Interviewer: The target is the carrier domain of the hybrid PKS-NRPS synthetase pydA from Acremonium sp.: TQLTEAESELAQIWKDVLPQQLQEVHLIDGASDFFQVGGNSMLLIELRRLVASRLQVDIPLLRLFESSTLGAMAAVIQDLS

The starting antibody Fv, numbered sequentially along each chain: VH: QVQLQESGPGLVKPSETLSLTCTVSGFSLTDYNVHWVRQAPGKGLEWLGVIDSDGNAYYNTPFTSRLTISVDTSKNQFSLKLSSVTAADTAVYYCARQKYLTKHHWGQGTLVTVSS VL: EIVLTQSPDFQSVTPKEKVTITCRASQSVNNSLHWYQQKPDQSPKLLIKHASTLESGIPSRFSGSGSGTDFTLTINSLEAEDAATYYCQQNIGLPLTFGQGTKLEIK

In silico complex, binder last:
């Protein structure tokens, strides 16, 4: 399934946050879950920072935990922008 | 070479505020998270919180009302303030660096005793 | 919050023996489980990261295994200097939590 424009922007941030070795074996799509593809709470804190700086959205960390798939996370970010 | 050193008063009276400083060298604070962890005498490790490179702090649930962690990047210093202390806050306090996924460099720790 | 339960709390061991310490998480932590060693009067030292990856400078007699909820730290041939307290720690979620510790002493 092709990514939306919002999902594509967020996917690039995920790739910049996630360890390089883990990324090389995973195809990231809208159903991909941040924690299942190698994320953890420390990487989620970094993700929040990059979303704030690149997408200009200050999203509470709890919301990222609750919406941890690429698609759900992108939708929350769009709602808050 | 990365170094972290905790400092502060070794004795704090009950109900007062415990204040500690972690002075760091060998890395830029803008690239790393710093954690505070404590250990009561004879007990296990207890995570207190972490501050990210933008200065956002995240605290362990029991401490959200009493604990403040902050950073002064111009001085390479992290601070911990714990208000309304009791004897239960007597512990060795550590600061530790985290880069991205791994590699905690720990300070030596500093004992803080809460006593009248 | 994710509770980590270690077993045993204490073990008296003979040098050269194989030692196994377990850590069980109250919910899945995937591979975000790390092991620390703490010797008396010292700060903790990272041994194993991401369940099974040996930290640089740690002797190969240490190994880690497991994923999800059940994890094991193994010392294949115990040395006298391995007498210490061992802690597991997870960072899949916040707050970060440690197991209660496993103290190893030399017989």
């Amino acid at each position: 399934t092709q990514l939306t424009e919002a999902e594509s922007e967020l996917a690039q941030i995920w790739k910049d946050v996630l360890p390089q070795q883990l990324q090389e074996v995973h195809l990231i799509d809208g159903a991909s879950d941040f924690f299942q593809v190698g994320g953890n709470s420390m990487l989620l804190i970094e993700l929040r920072r990059l979303v704030a700086s690149r997408l200009q959205v200050d999203i509470p960390l709890l919301r990222l935990f609750e919406s941890s798939t690429l698609g759900a996370m992108a939708a929350v970010i769009q709602d808050l922008s | 070479q990365v170094q972290l050193q905790e400092s502060g008063p070794g004795l704090v009276k009950p109900s007062e505020t415990l204040s500690l400083t972690c002075t760091v060298s060998g890395f830029s604070l803008t690239d790393y998270n710093v954690h505070w962890v404590r250990q009561a005498p004879g007990k296990g490790l207890e995570w207190l919180g972490v501050i990210d490179s933008d200065g956002n702090a995240y605290y362990n649930t029991p401490f959200t009302s009493r604990l403040t962690i902050s950073v002064d990047t111009s001085k390479n210093q992290f601070s911990l303030k714990l208000s309304s202390v009791t004897a239960a806050d007597t512990a060795v306090y550590y600061c530790a660096r985290q880069k991205y996924l791994t590699k905690h460099h720990w300070g030596q720790g500093t004992l803080v005793t809460v006593s009248s | 919050e994710i509770v980590l339960t270690q077993s045993p709390d204490f073990q008296s061991v003979t040098p050269k023996e194989k030692v196994t310490i377990t850590c069980r998480a109250s919910q899945s932590v995937n591979n975000s489980l790390h092991w620390y060693q703490q010797k008396p009067d010292q700060s903790p030292k990272l041994l194993i990261k991401h369940a099974s990856t040996l930290e640089s400078g740690i002797p190969s007699r240490f190994s880690g295994s497991g994923s999800g909820t059940d994890f094991t730290l193994t010392i294949n041939s115990l040395e006298a200097e391995d007498a210490a307290t061992y802690y597991c720690q997870q960072n899949i979620g916040l707050p970060l939590t440690f197991g209660q510790g496993t103290k190893l002493e030399i017989k």

Designer: All structures and substitution effects here are computed, not measured.

Interviewer: VH Ser53 hydrogen-bonds to the target's Arg49, and VH Gln98 rests against its Met42. Should I worry that VH S53T with Q98V might wreck binding?

Designer: Yes, predicted binding is far worse, so the starting design remains the incumbent. No reliable pose emerges, and neither substitution can be blamed individually.

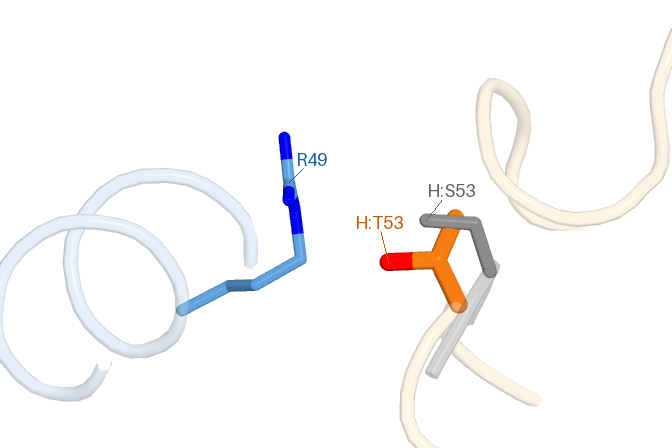
VH S53T beside target Arg49, with the old side chain gray, the new one orange and target residues blue. Throughout, dashed lines are the polar contacts of just the one model drawn; the discussion ignores those that don't recur across predictions.

Interviewer: VH Lys103, in CDR-H3, has no consistent target contact. Is binding lower or higher after K103I?

Designer: Higher, by prediction, and this variant becomes the incumbent. Isoleucine makes no consistent contact either, so the contacts don't explain the gain.

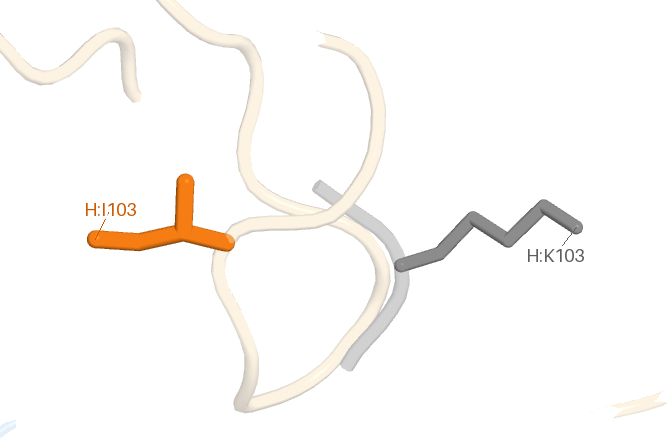
VH K103I, with the old binder overlaid on the new pose and no target residue close enough to draw.

Interviewer: VL Asn91 has backbone hydrogen bonds with target Ser41 and touches Met42. How would binding shift with N91P?

Designer: It would likely weaken sharply, with no dependable pose. Proline restricts the backbone and lacks an amide hydrogen, so it may distort the stretch of CDR-L3 that pairs with Ser41.

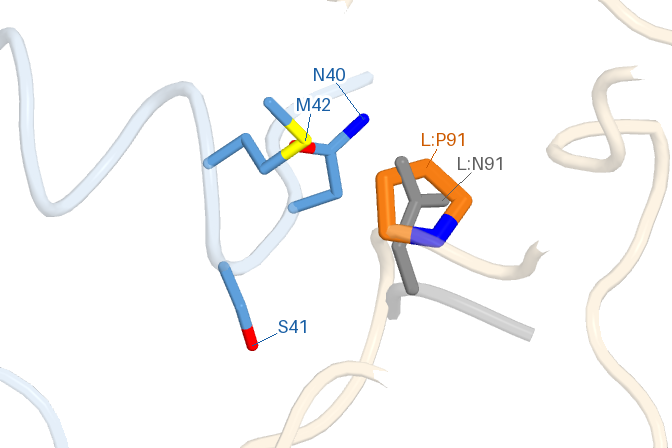
VL N91P with target Asn40, Ser41 and Met42.

Interviewer: VH Ser53 bonds to target Arg49, while VH Lys99 has no lasting contact. Is S53T with K99D an improvement or a liability?

Designer: A large predicted improvement, and both join the incumbent. Threonine keeps the Arg49 bond and aspartate gains no lasting contact, leaving the cause and the credit unclear. Threonine is evidently tolerated here, which casts suspicion on VH Q98V in the earlier pair.

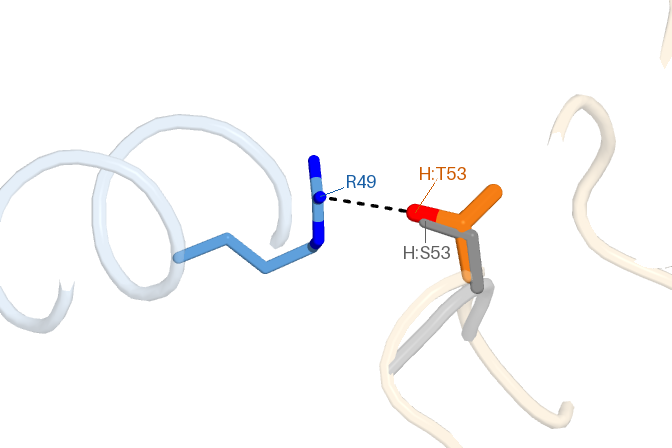
VH S53T beside target Arg49.

Interviewer: VH Asp54 lies against target Arg49 and forms a salt bridge with it. Would D54E make the binder worse or better?

Designer: Much worse, in the prediction. Glutamate still touches Arg49, but the salt bridge disappears, as do the arginine's contacts with VH Asp52 and Thr53. The charge is unchanged, so the extra methylene probably upsets a closely fitted arrangement.

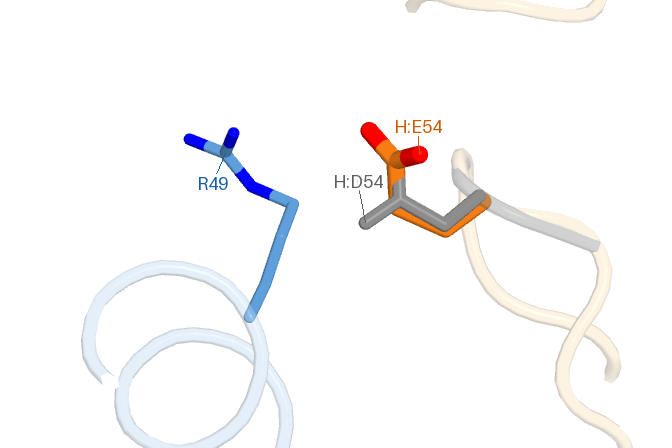
VH D54E beside target Arg49.

Interviewer: VH Asp52 touches target Ile45 and Arg49, and VL Leu94 touches target Ser41. True or false: VH D52V with VL L94Q strengthens binding.

Designer: False; computed binding is far weaker, and the pose is uncertain. Removing an acid near Arg49 or making the leucine position polar could each be responsible.

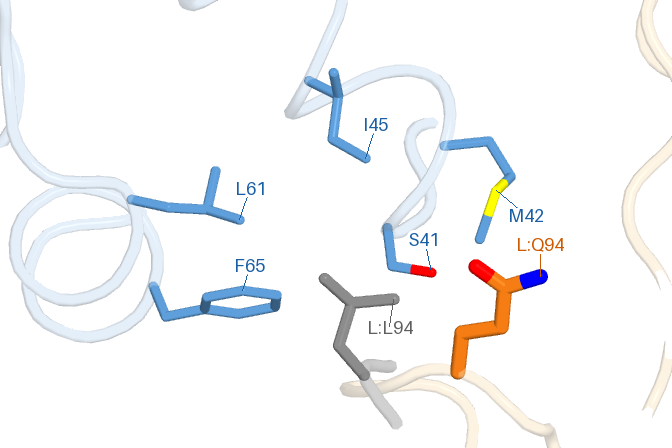
VL L94Q with target Ser41, Met42, Ile45, Leu61 and Phe65.

Interviewer: VH Asp31, in CDR-H1, has no regular partner on the target. Should I be worried about D31G?

Designer: No, it seems to leave predicted binding alone, and the incumbent stays. Glycine finds no partner either, suggesting this side chain matters little to the interface.

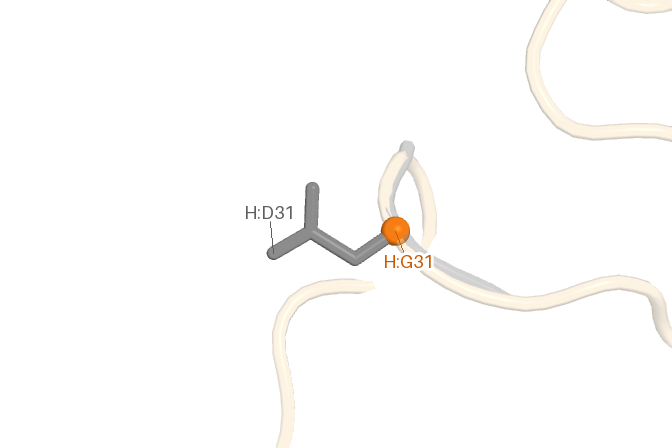
VH D31G, with no target residue near enough to show.

Interviewer: VH Tyr58 sits against target Ile45 and Leu61 and hydrogen-bonds to Arg48. Is binding lower or higher after Y58L?

Designer: Far lower, as modelled. Leucine keeps both hydrophobic contacts but cannot supply the hydrogen bond, and VH Asp52 loses touch with target Ile45 and Arg49. Tyrosine probably both anchors Arg48 and helps seat CDR-H2.

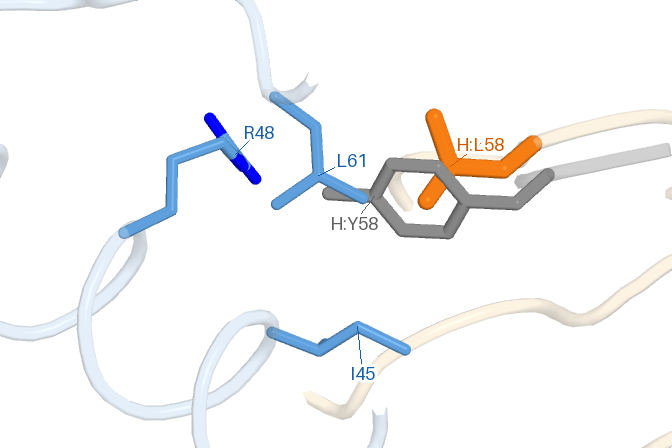
VH Y58L with target Ile45, Arg48 and Leu61.

Interviewer: Back to VH Asp52, against target Ile45 and Arg49. How would binding shift with D52Q alone?

Designer: It is expected to weaken. Glutamine touches Ile45 and hydrogen-bonds to its backbone, but Arg49 loses its bond to VH Thr53 and its salt bridge to VH Asp54. The longer, neutral side chain apparently gains its bond at its neighbours' expense.

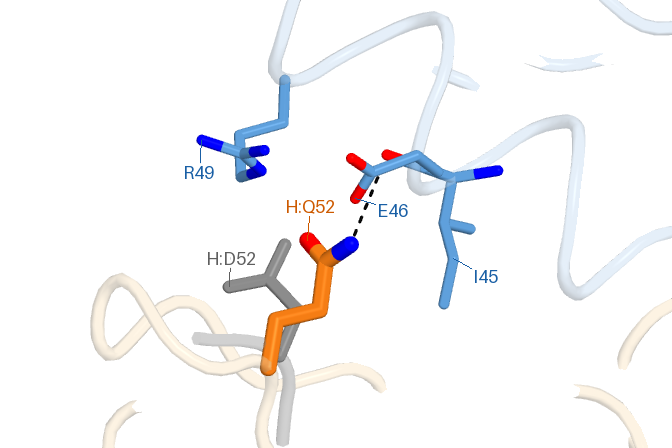
VH D52Q with target Ile45, Glu46 and Arg49.

Interviewer: VH Tyr58 engages target Ile45, Arg48 and Leu61. VL Ile92 touches target Asn40 and pairs backbones with Ser41. Does VH Y58F with VL I92Y help, or is it a liability?

Designer: A predicted liability. Phenylalanine keeps the same neighbours but lacks the hydroxyl that bonds to Arg48. VL Tyr92 retains the backbone bond and touches target Phe35 instead of Asn40. VH His35 also loses target Met42, and VH Asp52 loses Ile45 and Arg49. The missing hydroxyl is a plausible cause, though this pair doesn't isolate it.

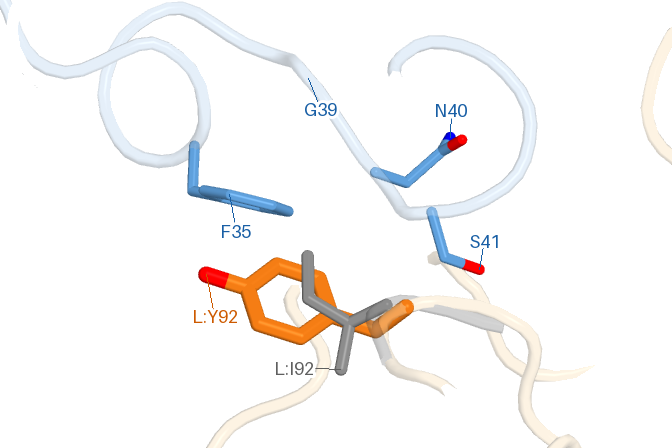
VL I92Y with target Phe35, Gly39, Asn40 and Ser41.

Interviewer: VH Leu101, in CDR-H3, leans on target Leu43. Hypothetically, would L101D make binding worse or better?

Designer: Better, by prediction, and it enters the incumbent. Aspartate still touches Leu43 and adds a hydrogen bond to target Asn40. Next door, VH Tyr100 now reaches Leu43 and bonds to the backbone of target Val17. A short polar side chain seems to suit this junction of loop and helix on the target.

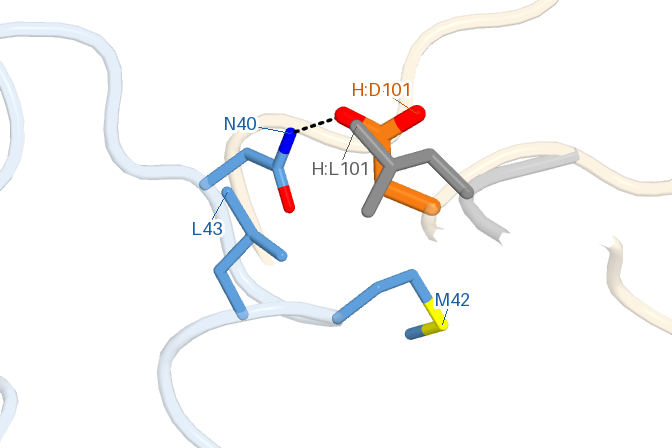
VH L101D with target Asn40, Met42 and Leu43.

Interviewer: VL Asn91 still bonds to target Ser41 and touches Met42. True or false: N91I strengthens binding.

Designer: False; predicted binding is essentially unchanged, so asparagine stays. Isoleucine preserves those interactions and also touches target Asn40, while Met42 trades VH His35 for VH Asp101. Taken with the proline result, this suggests backbone geometry matters more here than side-chain polarity.

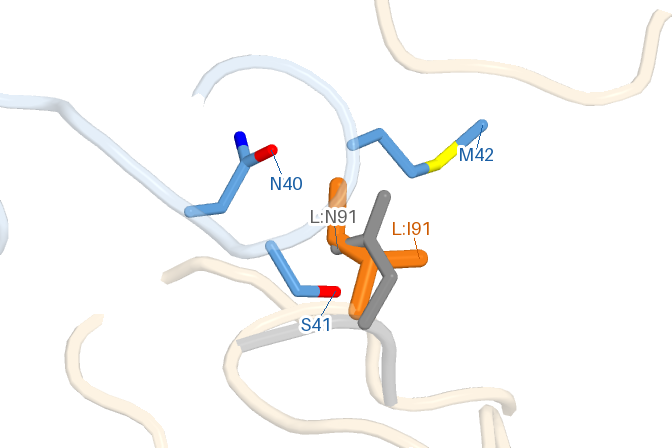
VL N91I with target Asn40, Ser41 and Met42.

Interviewer: VH Gln98 touches target Met42. VL Ile92 now contacts target Phe35 as well as Asn40 and Ser41. Should I fear VH Q98F with VL I92D?

Designer: Yes, binding is predicted to worsen greatly. Phenylalanine still meets Met42, but aspartate keeps only the backbone bond to Ser41. Lost packing against Phe35 and Asn40 could explain it, as could extra bulk beside Met42.

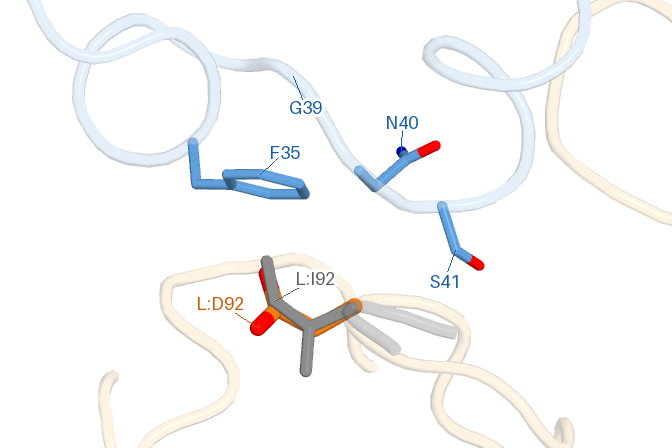
VL I92D with target Phe35, Gly39, Asn40 and Ser41.

Interviewer: VH Val50, in CDR-H2, only grazes target Ile45. Is binding lower or higher after V50L?

Designer: Neither; the prediction is about the same, and valine stays. Leucine reaches both Ile45 and target Met42, but VH His35 loses Met42, so the changes may cancel.

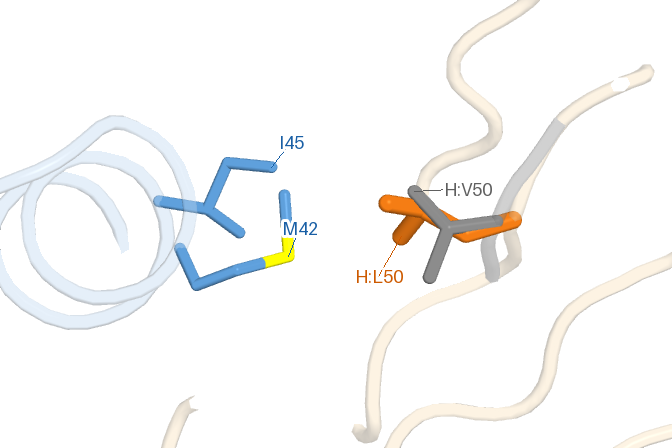
VH V50L with target Met42 and Ile45.

Interviewer: And how would binding shift if that same valine, just brushing target Ile45, gave way to VH V50Y?

Designer: It is expected to weaken a great deal. Tyrosine contacts Ile45, while VH Asp52 no longer does. Since leucine is tolerated, the large, rigid ring probably exceeds the space available.

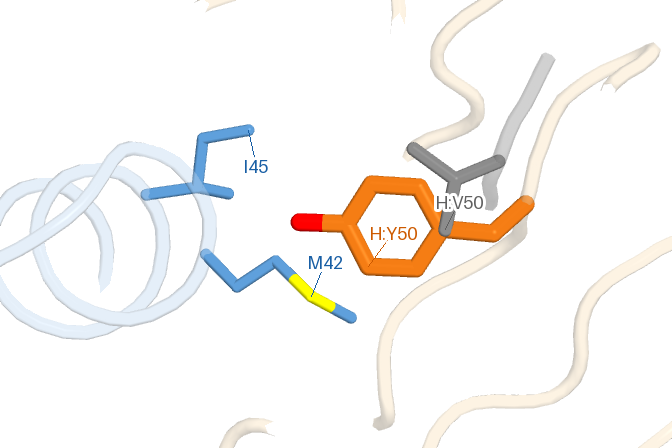
VH V50Y with target Met42 and Ile45.

Interviewer: VH Tyr100 bonds to target Val17's backbone and lies against Pro19 and Leu43. Is Y100L an improvement or a liability?

Designer: Neither; it is predicted to be neutral, and the incumbent stands. Leucine holds no consistent target contact, so the contacts don't account for this tolerance. Tyrosine's interactions may be worth less than they appear.

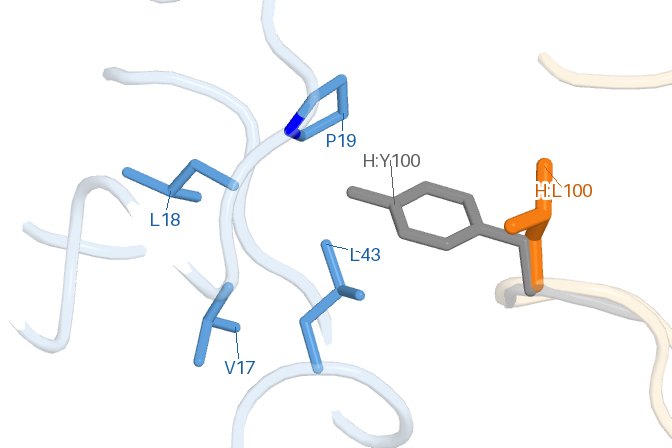
VH Y100L with target Val17, Leu18, Pro19 and Leu43.

Interviewer: Which variant is best overall?

Designer: The one carrying VH S53T, K99D, L101D and K103I, with a confidently modelled interface and far better predicted binding than the start: VH: QVQLQESGPGLVKPSETLSLTCTVSGFSLTDYNVHWVRQAPGKGLEWLGVIDTDGNAYYNTPFTSRLTISVDTSKNQFSLKLSSVTAADTAVYYCARQDYDTIHHWGQGTLVTVSS VL: EIVLTQSPDFQSVTPKEKVTITCRASQSVNNSLHWYQQKPDQSPKLLIKHASTLESGIPSRFSGSGSGTDFTLTINSLEAEDAATYYCQQNIGLPLTFGQGTKLEIK

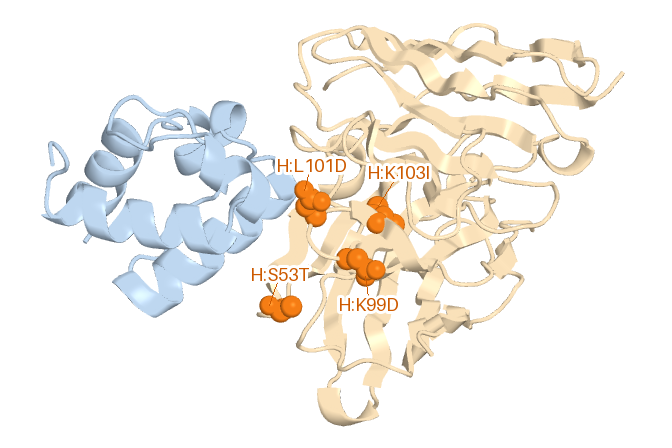
The final complex, target pale blue and binder pale orange, with side chains that differ from the start as orange spheres.

Interviewer: What does this target want from a binder?

Designer: The predictions favor short polar side chains around target Arg49, namely VH Asp52, Thr53 and Asp54. They favor tyrosine at VH 58, covering target Ile45 and Leu61 while bonding to Arg48, and aspartate at VH 101 for target Asn40. VH Ile103 is favored too, as is VH Asp99 together with Thr53, for reasons the contacts don't reveal.

VL 91 and 92 hold target Ser41 through backbone bonds, with asparagine or isoleucine acceptable at 91 and isoleucine the best-supported choice at 92. Target Met42 sits among VH His35, VH Gln98, VL Asn91 and VL Leu96. VH 31 and 100 look more forgiving.

The predictions disfavor longer side chains at VH 52 or 54, leucine at VH 58, tyrosine at VH 50 and proline at VL 91. Substitutions at VH 98, VL 92 and VL 94 deserve caution, although they appear only in pairs. Above all, a new contact seems a poor trade if it disturbs the arrangement around Arg49.